Mutating a nanobody against a PRD domain-containing protein from Anaerostipes hadrus

The surface covered by this binder was largely helical, with hydrophobic and aromatic side chains lying among charged ones and a loop at one edge. It belonged to a PRD domain-containing protein from Anaerostipes hadrus, and the binder was a nanobody (VHH) of 116 residues.

Target sequence: MNQITELINTVLQIVRIHFKIDLNEESISYERFLTHLKFFAARVFDHMEYKDTMQEIYKVMVEQNENAFSGVKKIAEYIKKQYNYKLTIDEQLYLLIHIKRILDEQTK

Starting nanobody: EVKLVESGGGLVQPGGSLRLSCAASGSIRIIAFIGWYRQTPGKQRDLVADIERRGDTWYGDSVKGRFTISRDNTKNTVYLQMNSLKPEDTAVYYCYGLDYNLQKYWGQGTQVTVSS

Predicted complex (target, then binder):
């Protein structure tokens, strides 16, 4: 469990620092983000691979969401360096929507 | 276009159970989450639960332990099993979908009434 906790805490720090935001830890949006980070972390360490069926949507979302995706890239780099695991495009899209949700909710 | 069709609402006694269904059709590949909001008269819609396309779930505090959300990907249908229902659960329940651009899609709503 220590690796899951370490990953989650580091991702939260990357989000705070990269996007220069305060995360309101008492908010529903933070609790929801944390809940989904727990699912994400568990899948990273289980190495559950999904077929990359989202390639076309991925290309569009990256182009339309450069700011949010820059944070996804930082997280992907951390995970590759620390755990030697390359995030799939489906996993990157998962991070993207949750980062978009927390940014949207925390910047009003 | 995305279409969401709810079913399964009705009248039930306190302590009873209901199962809501939300059938999704159309351009559903762009939908990251499907779930349920509920609304009582004069109040804003509250998020009850949602489920991500690979099965990750979230529940509001007032329904944790009593409600279970699930999905059947072969039918593109999301279910909300509501157990131990209370009068406070009385509301119109709306299926919603959330796409990767944070746009919400809404069903027409189904009434759930918990009353003696």
């Amino acid at each position: 469990m220590n690796q899951i906790t370490e990953l989650i805490n580091t991702v939260l720090q990357i989000v705070r620092i990269h996007f220069k935001i305060d995360l309101n830890e008492e908010s529903i949006s933070y609790e929801r983000f944390l809940t989904h980070l727990k699912f994400f972390a568990a899948r990273v360490f289980d190495h559950m691979e999904y077929k990359d069926t989202m390639q076309e949507i991925y290309k569009v979302m990256v182009e339309q969401n450069e700011n949010a995706f820059s944070g996804v890239k930082k997280i992907a780099e951390y995970i590759k360096k620390q755990y030697n695991y390359k995030l799939t495009i489906d996993e990157q899209l998962y991070l993207l929507i949750h980062i978009k949700r927390i940014l949207d909710e925390q910047t009003k | 276009e995305v279409k969401l069709v709810e079913s399964g609402g009705g009248l039930v006694q306190p302590g009873g159970s209901l199962r809501l269904s939300c059938a999704a059709s159309g351009s559903i590949r762009i939908i990251a989450f499907i779930g349920w909001y509920r609304q009582t008269p004069g109040k804003q819609r509250d998020l009850v639960a949602d489920i991500e396309r690979r099965g990750d779930t979230w529940y509001g505090d007032s329904v944790k332990g009593r409600f279970t959300i699930s999905r059947d990907n072969t039918k593109n249908t999301v279910y909300l099993q509501m157990n131990s229902l209370k009068p406070e659960d009385t509301a119109v329940y709306y299926c919603y979908g959330l796409d990767y651009n944070l746009q919400k899609y809404w069903g027409q709503g189904t009434q759930v009434t918990v009353s003696s």

Every structure and binding outcome here was computed, and none was measured. Residues are numbered sequentially along each chain, without an antibody numbering scheme. Each step mutated the best design so far, called the current lead, and was compared with it.

The first step combined F33L in CDR1 with L102F in CDR3. Binder F33 had packed against target H36, I97 and H98, and L102 against target I97, K100, R101 and D104. Benchmarked against the current lead, the variant ranked far lower for predicted binding. It could not be placed reliably on the target. A larger ring at 102 may have crowded the helix, though either mutation could have been responsible.

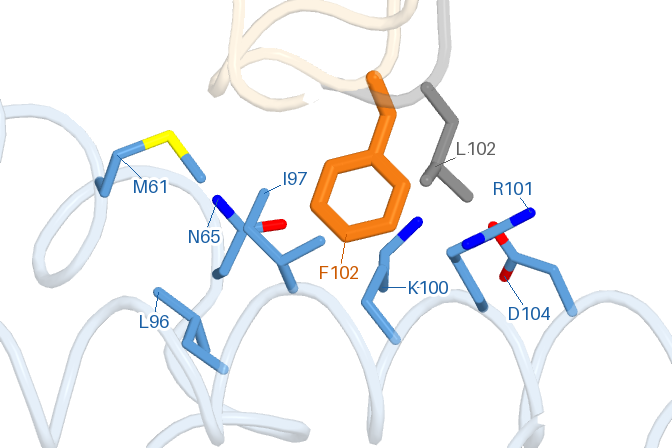
L102F near target I97, K100, R101 and D104, with the old side chain gray, the new one orange and target residues blue. Only one of the repeated predictions is pictured each time, with dashes for its possible hydrogen bonds; the description keeps to bonds found in a majority of the models.

Step 2 paired R29F with N101V. In CDR1, R29 had formed a salt bridge with target E56 and touched I57, while N101 in CDR3 lay against target M61 and hydrogen-bonded to K100. In our computational screen, the pair was predicted to weaken binding. The modelled arrangement was uncertain. Neither hydrophobic replacement could make the original polar interactions, but their separate costs were unknown.

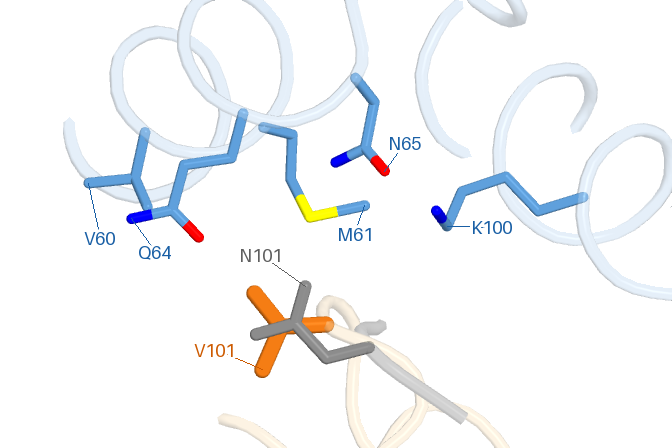
N101V beside target M61, Q64 and K100.

Step 3 made F33V and W58D. F33 had rested on target H36, I97 and H98, and W58 in CDR2 covered target I28, R32 and T35 and hydrogen-bonded to E31. When introduced into this binder, the mutations greatly impaired predicted binding. No dependable complex emerged. Both removed aromatic surface, and the aspartate may also have been repelled by target E31.

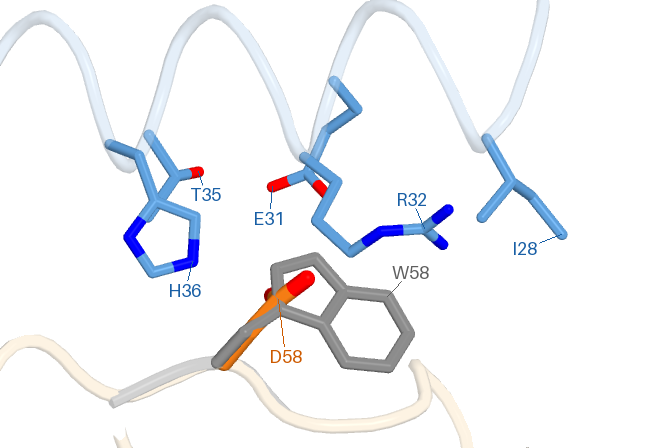
W58D laid onto the earlier design's pose, near target I28, E31, R32 and T35.

Step 4 tried W58V with N101E, replacing the tryptophan over target I28, R32 and T35 and the asparagine beside M61 and K100. The variant ranked far below the current lead for predicted binding. Its position on the target was unresolved. Valine is hydrophobic but probably too small to cover what the indole had, although N101E may have contributed.

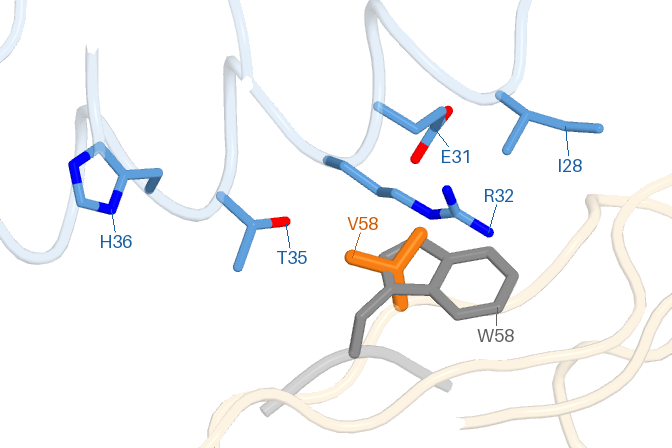
W58V among target I28, E31, R32, T35 and H36.

Step 5 changed CDR3 with Y100I and L102G. Y100 had packed against target M54, M61, L93 and I97, with a backbone hydrogen bond to K100, and L102 lay across target I97, K100, R101 and D104. The screen predicted much weaker binding. No trustworthy pose was found. Losing both the ring and the leucine side chain plausibly left this part of the target poorly covered.

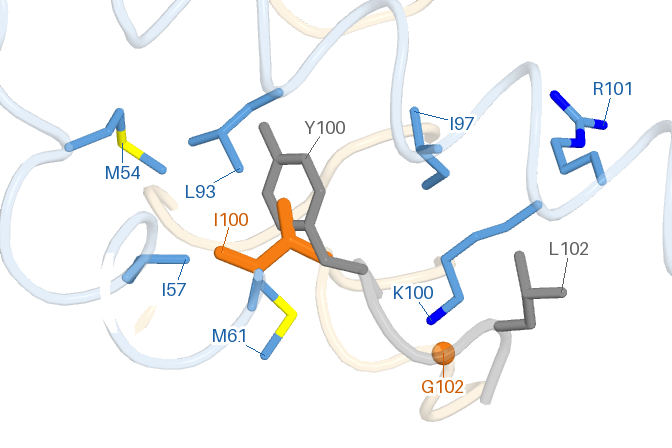
Y100I and L102G laid onto the earlier design's pose, near target M54, M61, L93, I97 and K100.

Step 6 joined A32G to Y100A. A32 in CDR1 had only grazed target I97, whereas Y100 occupied the hydrophobic patch around M54, M61 and L93. Together the mutations severely impaired modelled binding. The contacts could not be established. Alanine would leave most of the patch empty, and glycine may have loosened CDR1.

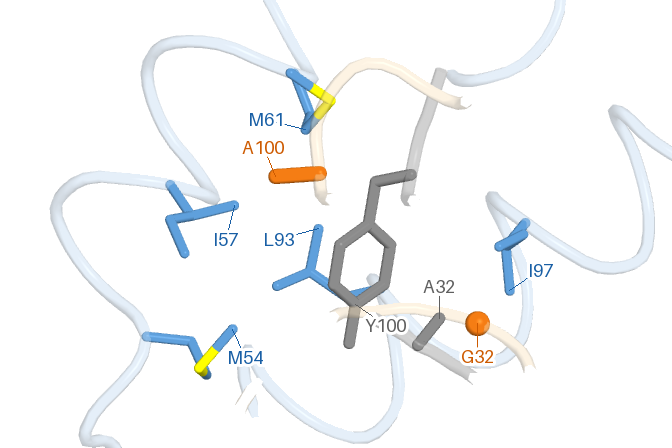
Y100A and A32G laid onto the earlier design's pose, near target M54, M61, L93 and I97.

Step 7 made F33N and Y100M, replacing the ring against target H36, I97 and H98 and the ring against M54, M61, L93 and I97. Compared with the current lead, the variant ranked far lower for predicted binding. Its placement was again uncertain. Flexible methionine may have been a poor substitute for a flat ring, but F33N was a possible cause too.

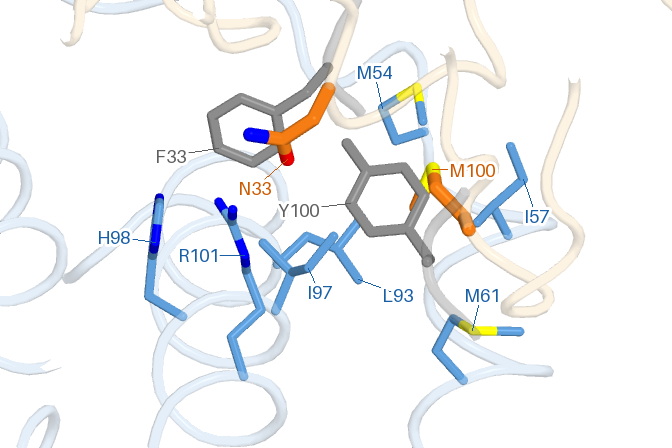
Y100M and F33N laid onto the earlier design's pose, near target M54, M61, I97 and H98.

Step 8 combined L98F with Y100R. L98 in CDR3 had packed against target R101, and Y100 against the patch that included M61 and L93. The computation predicted a large weakening of binding. It gave no reliable complex. Arginine would bring a charge into hydrophobic surroundings, and phenylalanine may have been too bulky at 98.

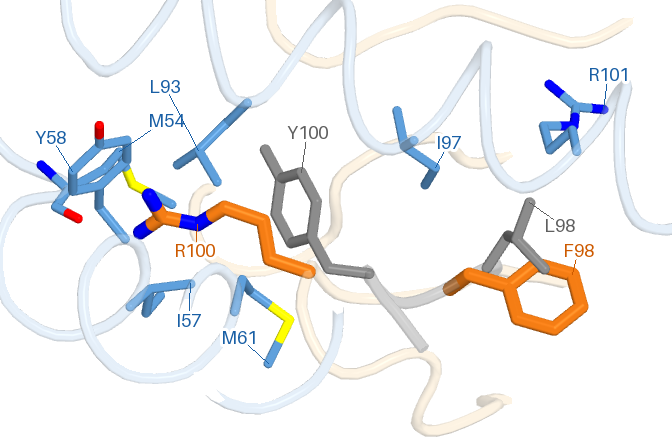
Y100R and L98F laid onto the earlier design's pose, near target M54, M61, L93 and R101.

Step 9 tested R29E alone, reversing the charge of the residue that paired with target E56 and touched I57. In this binder, the mutation had about no effect on predicted binding. E29 lost the salt bridge and only brushed I57, which suggested that the bridge contributed little. The starting design remained the current lead.

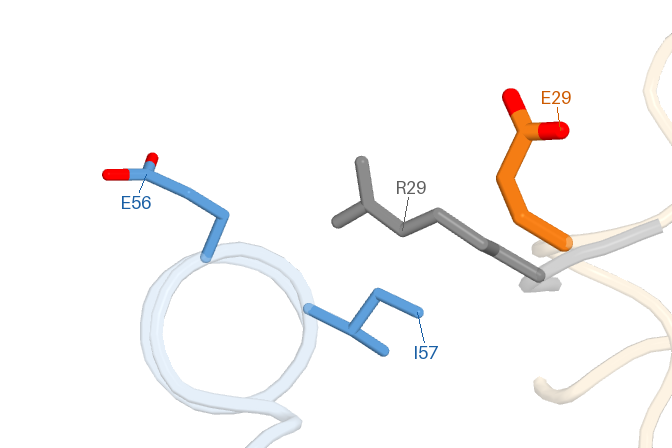
R29E beside target E56 and I57.

Step 10 made D56V and L98W. D56 in CDR2 had packed against target F39 and Y94, formed a salt bridge with R43 and hydrogen-bonded to Y94, while L98 touched target R101. Set against the current lead, the variant ranked far lower for predicted binding. No firm pose was obtained. Valine may have offered too little packing to repay the lost polar bonds, or tryptophan may not have fitted at 98.

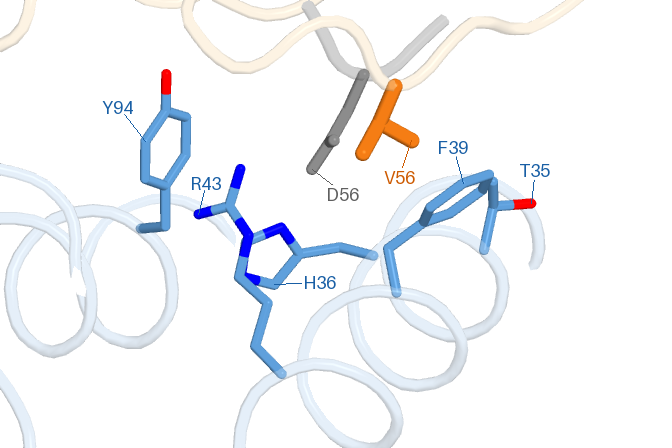
D56V among target H36, F39, R43 and Y94.

Step 11 paired F33D with R53F. F33 had contacted target H36, I97 and H98, and R53 in CDR2 lay on target M54 and formed a salt bridge with D90. The screen predicted weaker binding. The new interface could not be modelled with confidence. The variant gave up both a ring and a charge pair, and the result did not show which loss mattered.

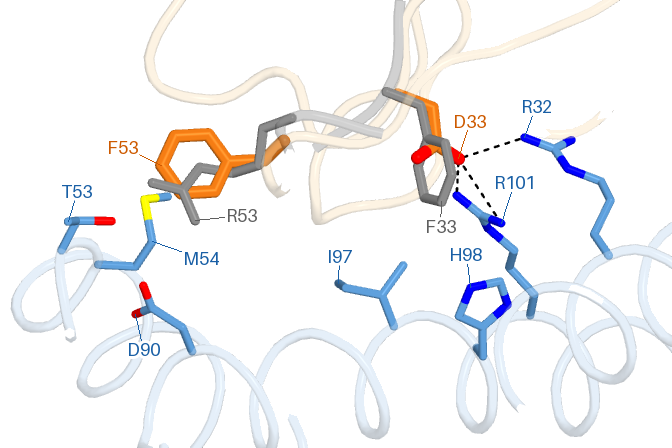
F33D and R53F near target R32, M54, D90, H98 and R101.

Step 12 made R29S and A32G in CDR1, at the arginine paired with target E56 and the alanine just reaching I97. These mutations greatly impaired predicted binding. No convincing pose resulted, and such modest lost contacts did not explain the drop. Because R29E had been tolerated, a change in loop shape from the glycine was a reasonable but untested suspicion.

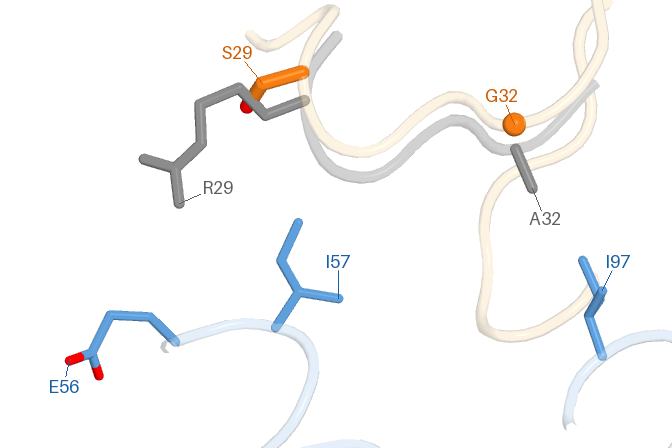
R29S and A32G near target E56, I57 and I97.

Step 13 tested E52F, at a CDR2 glutamate that had packed against target Y94. The variant ranked below the current lead for predicted binding. Its contacts were uncertain. A rigid, nonpolar ring may have suited this space less well than a flexible, polar chain.

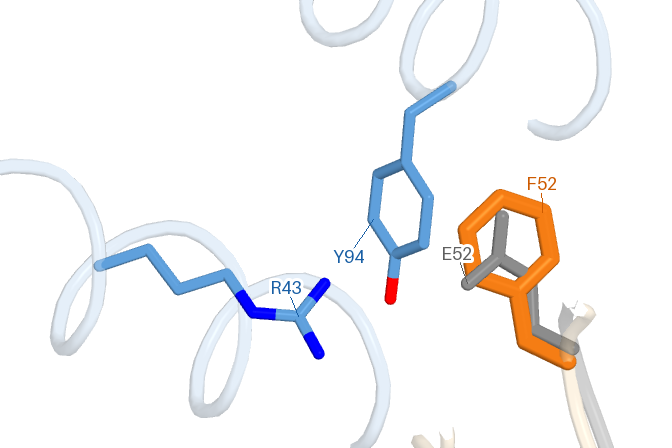
E52F beside target R43 and Y94.

Step 14 tested D56R, replacing the aspartate that touched target F39 and bonded to R43 and Y94. Our screen predicted that it would greatly weaken binding. The variant found no dependable placement. A positive charge facing target R43 was the likely difficulty, since it would turn attraction into repulsion.

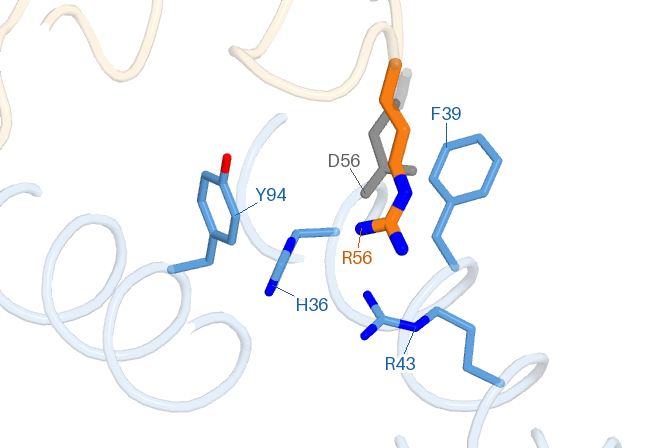
D56R among target H36, F39, R43 and Y94.

Step 15 tested L98Q, at the leucine resting against target R101. Introduced into this binder, it improved predicted binding. Q98 hydrogen-bonded to R101, and elsewhere binder D50 gained a salt bridge with target R32. An amide can accept a hydrogen bond from arginine, which probably suited this site better than the leucine or the large rings tried earlier. L98Q was carried forward in the new current lead.

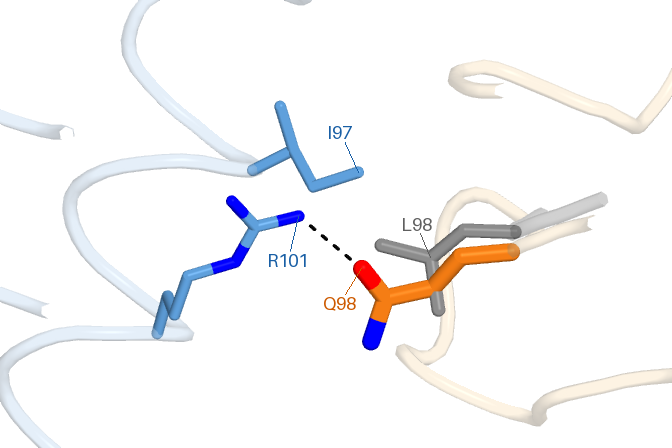
L98Q beside target I97 and R101.

Step 16 combined D56Y with Y100F. D56 had contacted target F39, R43 and Y94. In the current lead, Y100 packed against target M54, I57, M61, L93 and I97 and made a backbone hydrogen bond to K100. Benchmarked against that lead, the variant ranked far higher for predicted binding.

Y56 packed against target H36, F39 and R43, perhaps supplying broad contact that valine could not, without the charge of arginine. F100 kept the hydrophobic contacts and added target Y94, suggesting that the patch suited a ring and did not need the hydroxyl. Binder A32 and F33 also reached Y94, with A32 making a backbone hydrogen bond. The gain came despite losing the polar bonds of D56, the backbone bond at 100, and the contacts of binder N101 with target M61, Q64 and K100. Neither mutation could be credited alone, and both were carried forward.

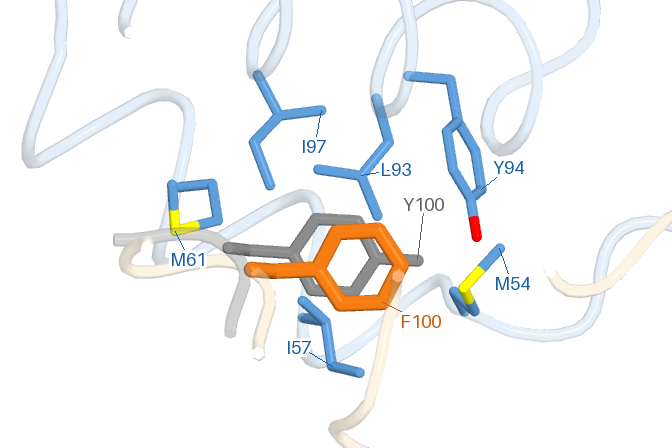
Y100F among target M54, I57, M61, L93, Y94 and I97.

Step 17 made F33D and D50T. F33 by then packed against target Y94, I97, H98 and R101, and D50 in CDR2 formed a salt bridge with target R32. In the screen, the pair was predicted to strengthen binding. D33 formed salt bridges with both R32 and R101, while T50 only grazed R32. Binder F100 regained its backbone bond to target K100, and binder N101 and L102 picked up packing on target M61 and D104, respectively.

The negative charge had in effect moved to a position that could reach both arginines. F33D had fared worse in step 11, with R53F and a different lead, so its value probably depended on its neighbors. Both mutations were kept.

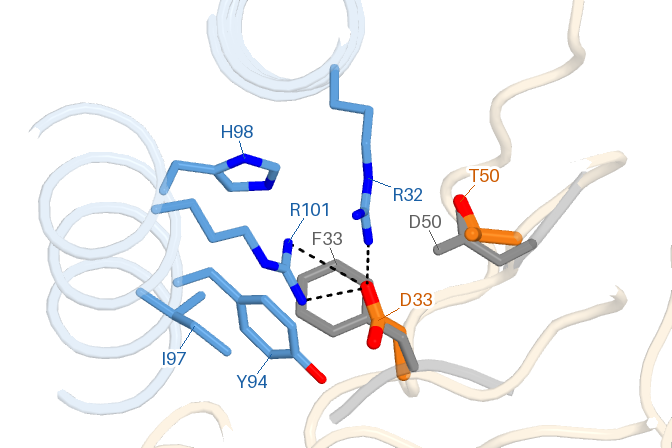
F33D and D50T near target R32, Y94, H98 and R101.

This design was the best overall. It carried F33D, D50T, D56Y, L98Q and Y100F, had a confidently modelled interface, and ranked far above the start for predicted binding.

Final nanobody: EVKLVESGGGLVQPGGSLRLSCAASGSIRIIADIGWYRQTPGKQRDLVATIERRGYTWYGDSVKGRFTISRDNTKNTVYLQMNSLKPEDTAVYYCYGQDFNLQKYWGQGTQVTVSS

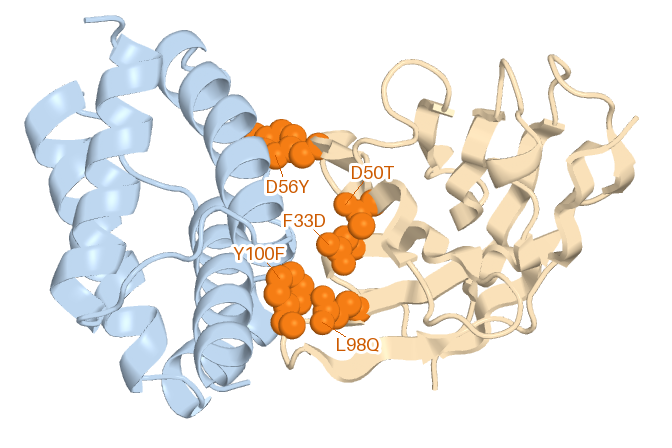
The whole final complex, with the target pale blue, the binder pale orange and side chains that differ from the start as orange spheres.

For this target, the predictions favored aromatic packing alongside polar partners for the arginines. The best design put phenylalanine at binder position 100 on target M54, I57, M61, L93, Y94 and I97, tyrosine at 56 on H36 and F39, and tryptophan at 58 on I28, R32 and T35. Leucine at 102 lay along the helix from I97 to D104. Target R101 was suited by glutamine at 98 and, together with R32, by aspartate at 33 in the company of threonine at 50. Binder E52 hydrogen-bonded to target H36 and H98, and binder R54 paired with target D90. The charge at 29 appeared to matter little.

The predictions disfavored arginine at 56 and phenylalanine at 52, each tested alone. With less certainty, because they came only in pairs, they also disfavored nonaromatic residues at 100, small ones at 58, large rings at 98, glycine at 32, and either glycine or phenylalanine at 102.